# Mutational analysis of a minibinder against Nrp

The target is Nrp from Lacticaseibacillus.

Target sequence: MIKLYTSGSSKSSREARAWLEANGLPFQEISLSKQGISKEQILELLARSEDGVDSLVSRRSKAFQALDIDFDALSLKQAVDLLAEKPAILRRPIIVDERRLLFGFNQDSVRVFLPREVRRQKLWTALLNTSSV

Starting binder sequence: PDRIERRLLIDGVWHDVVIERRGDGVLITAIAAGRPPVRYEAPRETREAYDLSDDPEYLPVLLGFVRQFVARERRRQ

Co-folded model of the target and the binder:
Amino acid sequence: MIKLYTSGSSKSSREARAWLEANGLPFQEISLSKQGISKEQILELLARSEDGVDSLVSRRSKAFQALDIDFDALSLKQAVDLLAEKPAILRRPIIVDERRLLFGFNQDSVRVFLPREVRRQKLWTALLNTSSV
Amino acid sequence: PDRIERRLLIDGVWHDVVIERRGDGVLITAIAAGRPPVRYEAPRETREAYDLSDDPEYLPVLLGFVRQFVARERRRQ
């Protein structure tokens, strides 16, 4: 089951939602502003993250800068607790399933969520549409 | 603990995985029948999850890092 963590009406959140719907992919949407995020959900994201807790944070966001903290000095437990308390500092949107985690919306990157056979068909179509030289 | 041993199913193949303390990080060794061993000194984030492995909530984070790394290395082979 795909989970989509969104921030209200942001363009990238709308694009991600529309892409999943257009491809008939079942998903659960979680609004960070309305529903927040639990410690358990953050640990699920970390279990799929290749770059650890630092990759979950939007350091350029107003919410993060307003904290005025040294995030790099936090332990992993302190960072997880902070993310659950202040989910506005998370990168968004987040698209995650049992194996994969992506941030933001990029039409090429999100294709990893398509079933393998659909991806193979789209590759064949792309190869056929490129002219031989 | 200085050493964690687990049997993990990774991309449909059972691996015997050992995770050990090594300096500022951890050494990960993964062995599957009929395949070359995978060895890797993992980054600090894996080290922190390893230090919290006495907390059962954080062990899946550590094993998640390990599972994803081993799967990626196997795809390169």

None of these binders has been made or assayed; all structures and effects on binding are predictions.

## The two binder helices

The first trial introduces E45F into helix 1 of the starting binder, where E45 has no steady contact with the target. Predicted affinity rises, and the variant becomes the template, the best design so far, on which further mutations are made. F45 rests against target V53 and L76, and binder F65 gains a contact with target L46. The aromatic ring probably covers nonpolar surface that a charged glutamate leaves unused.

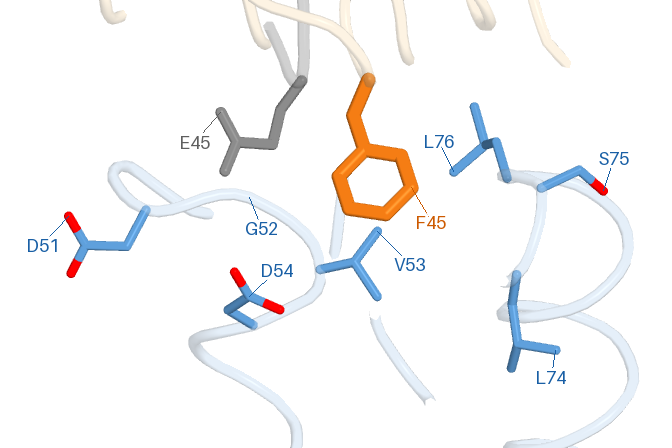
E45F, with the old side chain in gray, the new one in orange and target residues, including V53 and L76, in blue. Here and below, any dashes link polar atoms that lie close in one sampled model; the text follows the consensus of the predictions, so the two can differ.

Trial 2 makes G64V in helix 2, where the glycine only grazes target A47. Set against the template, the variant is predicted to bind far less well. No reliable bound arrangement emerges. Glycine has no side chain, so a likely explanation is that the helix passes too close to the target to accommodate a branched valine.

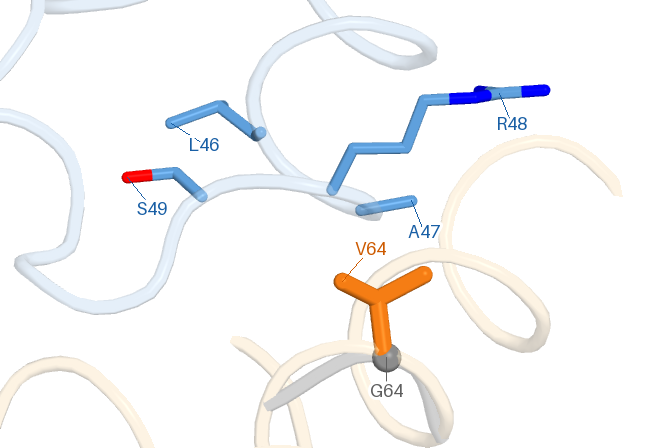
G64V overlaid on the template's pose, beside target L46, A47, R48 and S49.

Trial 3, E48D/Y58I, alters both helices. Binder E48 lies against target S75 and L76 and hydrogen-bonds to the L76 backbone, while binder Y58 contacts target K39, L43, L76 and K77. The predicted consequence is greatly weakened binding, and the binder cannot be placed with confidence. Aspartate may be too short to reach the backbone, and isoleucine too small to span the tyrosine's site, but the two effects cannot be separated.

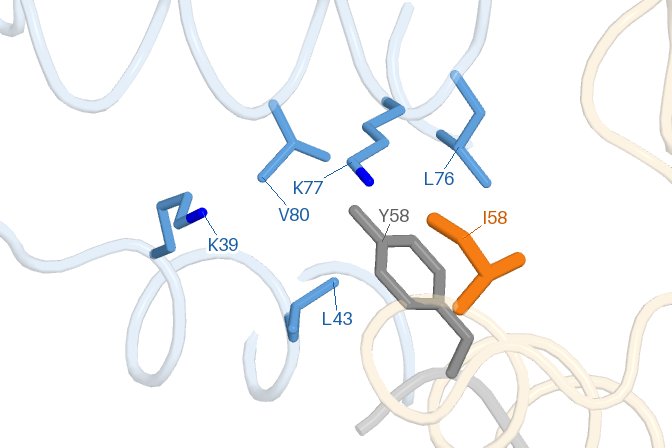
Y58I among target K39, L43, L76, K77 and V80.

In trial 4, V61F/Q68R replaces a valine that touches target L43 and a glutamine that lies against target E50. Computed affinity falls sharply, leaving no dependable model of the complex. Phenylalanine may overfill the space beside target L43, although this trial alone cannot exclude an effect of the arginine.

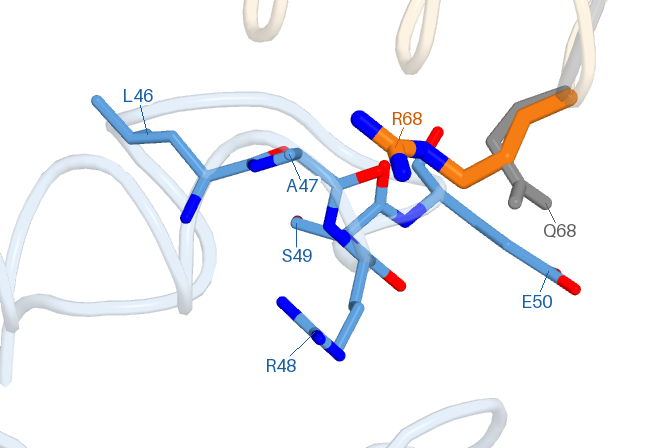
Q68R overlaid on the template's pose, near target L46 through E50.

Trial 5, A49Y/G64Y, changes two small residues that make only glancing contact with target L76 and A47, respectively. Compared with the template, its modelled binding is far inferior. The position of the binder becomes uncertain, plausibly because one or both rings hold the helices away from the target.

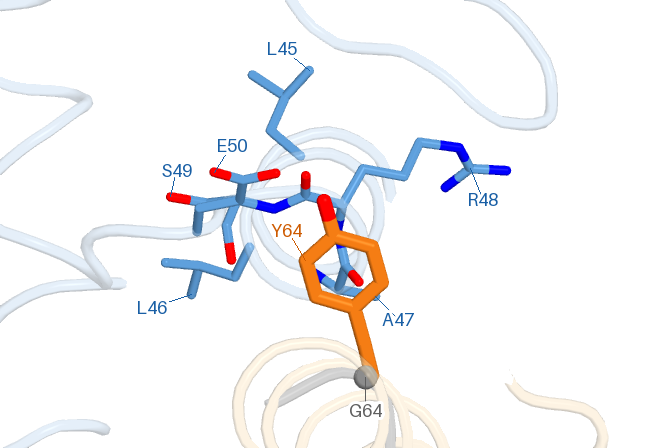
G64Y superimposed on the template's pose, with target L45 through E50.

Trial 6 makes the single mutation G64L, again at the glycine bordering target A47. The consequence is a large loss of predicted binding, with no well-defined complex. Leucine suits a helix better than valine does, so their shared outcome points to a lack of room more than to a destabilized helix.

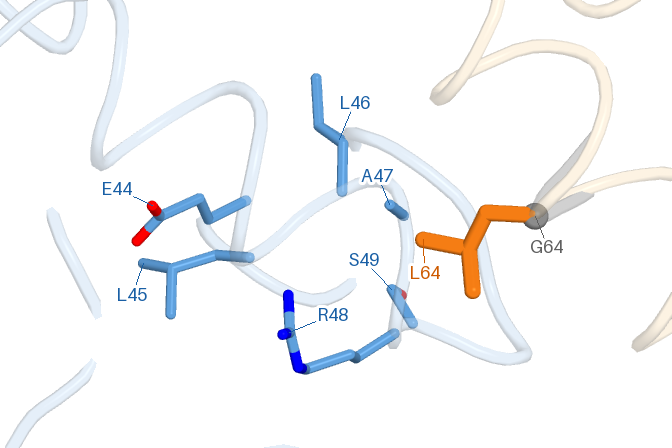
G64L superimposed on the template's pose, with target E44 through S49.

## Around target L43 and L76

Trial 7, E48V/E57Y, replaces two binder glutamates: E48, which contacts target S75 and L76, and the loop residue E57, which forms a salt bridge with target K39. Predicted affinity drops steeply, and no trustworthy contacts can be assigned. Valine cannot make the side-chain hydrogen bond to the target L76 backbone, and tyrosine lacks the charge for a salt bridge; either loss could contribute.

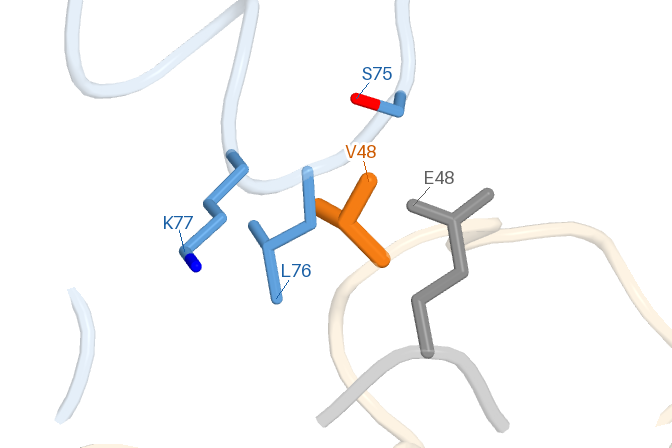
E48V overlaid on the template's pose, beside target S75, L76 and K77.

Trial 8, F45I/G64I, exchanges the ring that covers target V53 and L76 and the glycine next to target A47. Against the template, the variant is expected to bind much more weakly. It has no reliable placement. Crowding at binder position 64 would fit the earlier trials, so little can be concluded about I45.

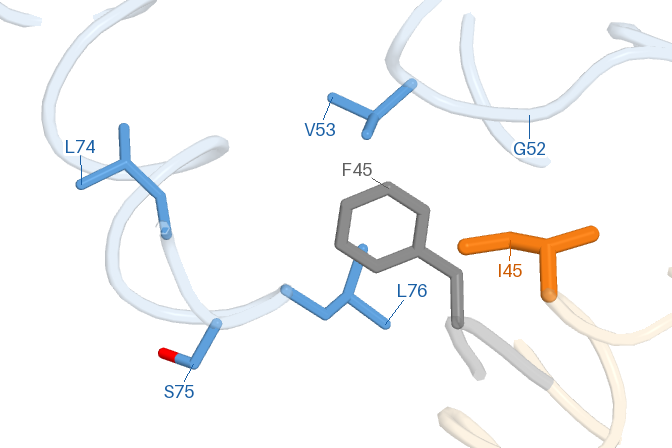
F45I near target G52, V53, L74, S75 and L76.

Trial 9 combines R44K/Y58N/V61A. Binder R44 hydrogen-bonds to the backbone of target D72 and L74, while binder Y58 and V61 meet at target L43, the tyrosine also reaching K39, L76 and K77. The computed consequence is severely weakened binding, without a convincing bound structure. All three replacements are smaller, and together they probably remove both nonpolar packing and hydrogen-bonding reach.

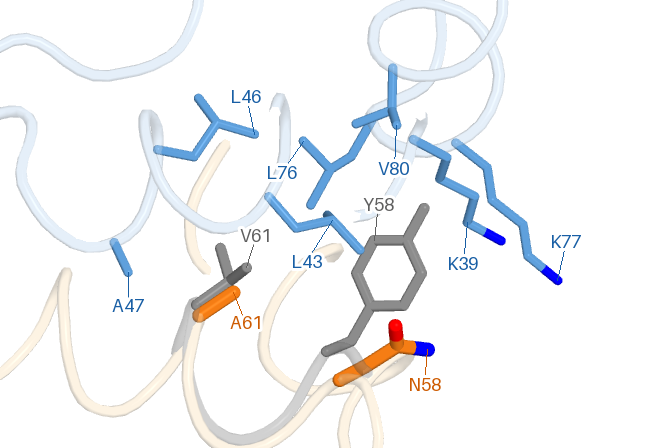
Y58N/V61A overlaid on the template's pose, with target residues including L43, L46, L76 and K77.

Trial 10, R44E/E48R/Y58R, reverses the charges of two residues that bond to the target backbone between D72 and L76, and replaces the tyrosine over target L43 and L76. Modelled affinity is far lower, and the complex is again poorly defined. Placing a charge against two leucines is likely to be costly, and E44 cannot donate hydrogen bonds as arginine does. The template still carries only E45F.

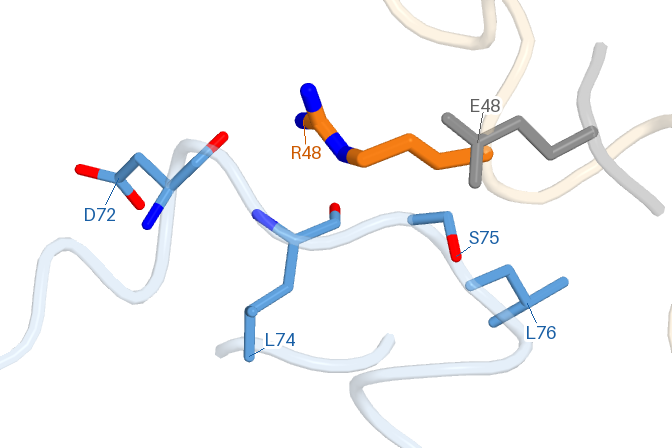
E48R superimposed on the template's pose, near target D72, L74, S75 and L76.

## The target loop from S49 to G52

Trial 11, E57K/F65Q, changes the glutamate paired with target K39 and a phenylalanine lying against target L46 and G52. Set against the template, its predicted binding is far superior, and both mutations are carried forward. K57 forms a salt bridge with target E40. Q65 hydrogen-bonds to the backbone of target L46, and its own backbone bonds to that of target A47.

Other contacts shift as well. Binder F45 leaves target V53 and L76 for E50 and G52, binder Q68 reaches the backbone of target R99, and binder E48 loses its hydrogen bond to target L76. Glutamine may satisfy exposed backbone groups and let the binder settle differently, but the new charge pairing could also account for the gain.

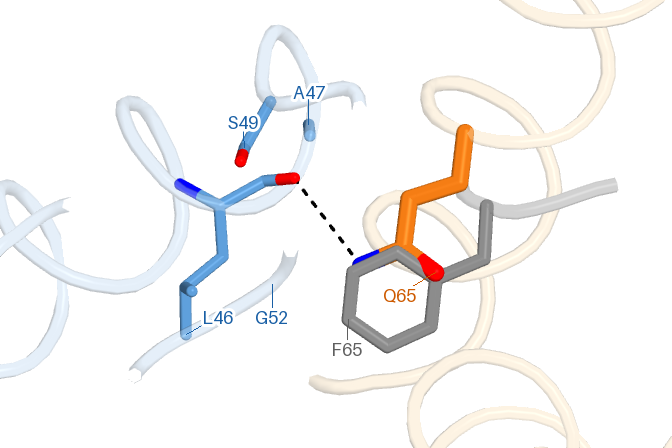
F65Q beside target L46, A47, S49 and G52.

Trial 12 makes F45Y/F69Y/R72S. Binder F45 now lies along target E50, D51 and G52; binder F69 brushes target E50, and binder R72 forms a salt bridge with it. Predicted affinity falls markedly. Y45 sits against target G52 and V53, and Y69 contacts target E50 and bonds to its backbone, but S72 scarcely reaches that residue. The added hydrogen bond apparently cannot offset the lost salt bridge, the displaced ring, or both.

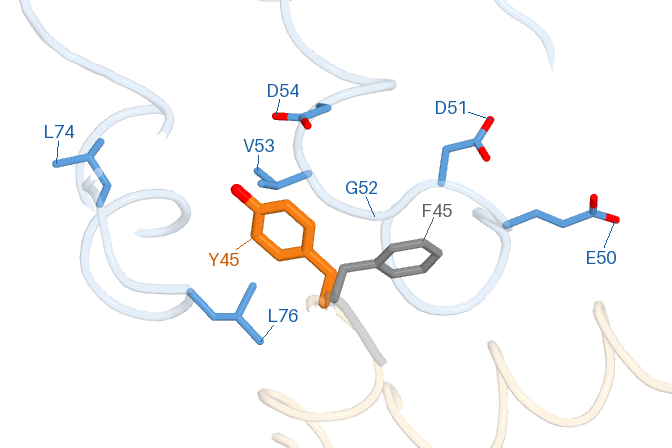
F45Y with target E50 through D54, L74 and L76.

Trial 13 introduces T46I/E48Q/Q68R. Binder T46 has no steady target contact, E48 rests on target L76, and Q68 touches target R48 while bonding to the R99 backbone. The predicted consequence is strengthened binding, and all three mutations enter the template.

I46 remains without a steady contact, and Q48 stays on target L76. R68 keeps the glutamine's contacts and adds hydrogen bonds to the backbone of target A47 and R48. Binder R44 gains a bond to the target D72 backbone, and binder R72 gains one to the target E50 backbone and a salt bridge with D51, although binder Q65 loses its bond to target A47.

Arginine is well suited to backbone carbonyls, and a more positive binder may complement the acidic loop, but no mutation is isolated here. The presence of Q68R makes V61F the likelier cause of the loss in trial 4, with the caveat that the templates differ.

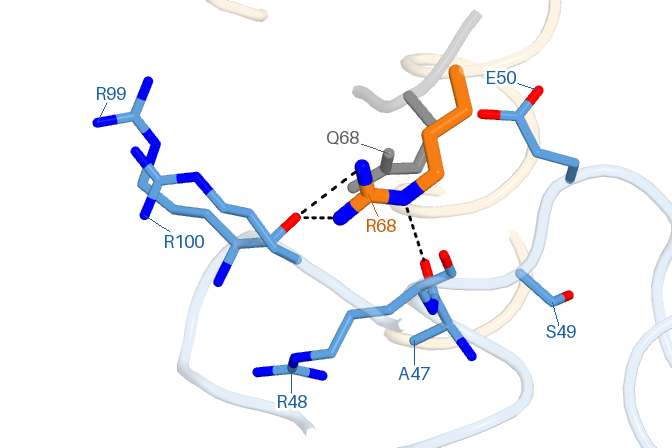
Q68R among target A47 through E50, R99 and R100.

## The periphery and the nonpolar contacts

Trial 14, A32V/R74L, alters a loop residue and a helix 2 residue, neither in steady contact with the target. Computed affinity is essentially flat, and the template is retained. Neither new side chain engages the target, which probably explains the neutral result.

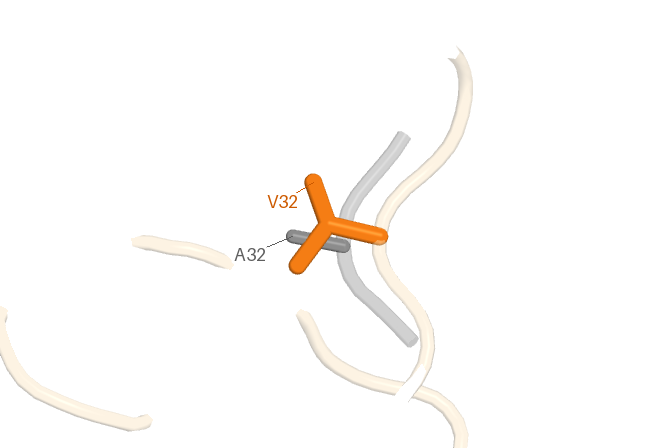
A32V, with no target residue near enough to be drawn.

Trial 15 makes F45L/K57L/P60E. In the current template, F45 covers target E50 through G52, while K57 and P60 only skim target L43 and A47, respectively. Compared with the template, the variant has inferior predicted binding. L45 moves to target L76, L57 lies against target E40 and L43, and E60 remains at the margin of target A47.

Binder Q48 and Q65 gain hydrogen bonds to target L76 and S49, respectively, but binder R44 loses its bond to target D72, and binder R72 its salt bridge with target D51. The reduced hold on the acidic loop may outweigh the new contacts.

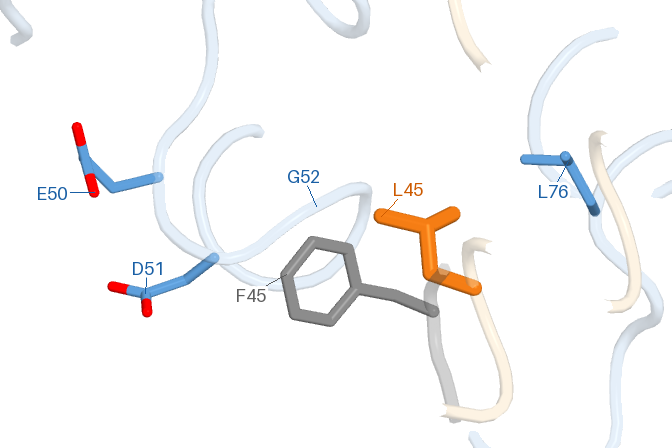
F45L near target E50, D51, G52 and L76.

Trial 16, F45R/A49T, replaces the same loop-covering ring and an alanine at the edge of target L76. The modelled consequence is much weaker binding. R45 forms salt bridges with target D54 and D72, and T49 meets target L76. Binder V61 gains contact with target A47, and binder R68 trades its bond to the target R48 backbone for contacts with S49 and E50. Meanwhile, binder Q48 leaves target L76, and binder Q65 loses its bond to target L46. Salt bridges, which compete with water, may be poor compensation for the lost ring packing and backbone bonds.

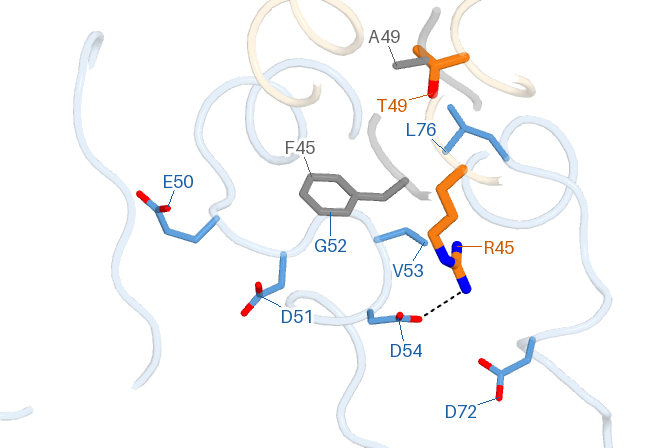
F45R/A49T with target E50 through D54, D72 and L76.

Trial 17 combines R44H/V61S/R72H. Binder R44 bonds to the target D72 backbone, V61 contacts target L43 and L46, and R72 pairs with target E50 and D51. Predicted affinity declines steeply, no credible complex is obtained, and the template stands. Histidine is shorter than arginine and mostly uncharged, while serine brings a hydroxyl to a nonpolar patch, so any of the three could contribute.

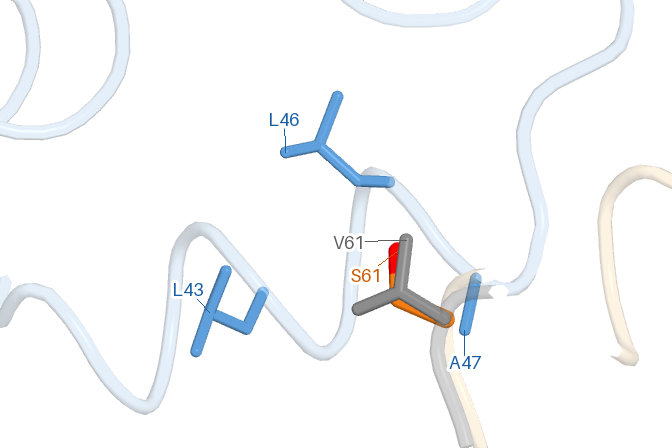
V61S overlaid on the template's pose, beside target L43, L46 and A47.

## The interface as a whole

The best design overall is that of trial 13, which carries E45F/T46I/E48Q/E57K/F65Q/Q68R. It is predicted to bind far better than the starting binder, and its interface is modelled with confidence.

Final binder sequence: PDRIERRLLIDGVWHDVVIERRGDGVLITAIAAGRPPVRYEAPRFIRQAYDLSDDPKYLPVLLGQVRRFVARERRRQ

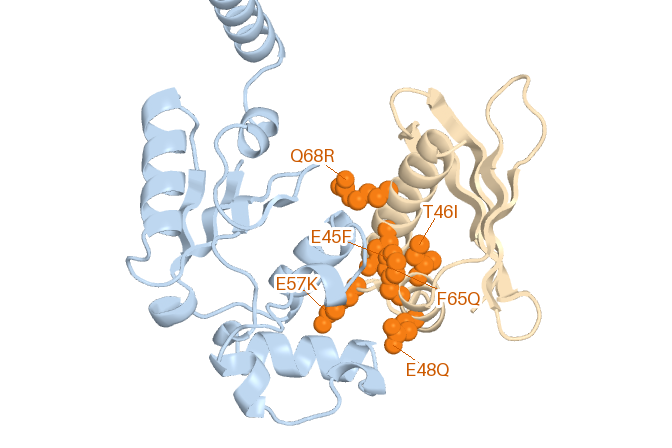
The final complex, with the target in pale blue, the binder in pale orange and side chains that differ from the start as orange spheres.

The predictions favor a binder with a closely fitted nonpolar center. Binder Y58 lays an aromatic ring across target L43, L76 and K77, a compact V61 meets target L43 and L46, and binder L52 and Q48 cover target L76. At binder position 45 they favor phenylalanine, the only gain traced to a single mutation, which finally rests on target E50 through G52.

Around this center, they favor long hydrogen-bond donors directed at the target backbone: binder R44 to target D72, Q65 to target L46, and R68 to target A47, R48 and R99. A positive R72 on the binder complements target E50 and D51. These preferences come from combined mutations and are individually less certain.

The clearest thing to avoid is a bulky residue in place of binder G64. With less certainty, the predictions also disfavor replacing the binder's rings at 45 and 58, enlarging or shrinking V61, and giving up the arginines at 44 and 72.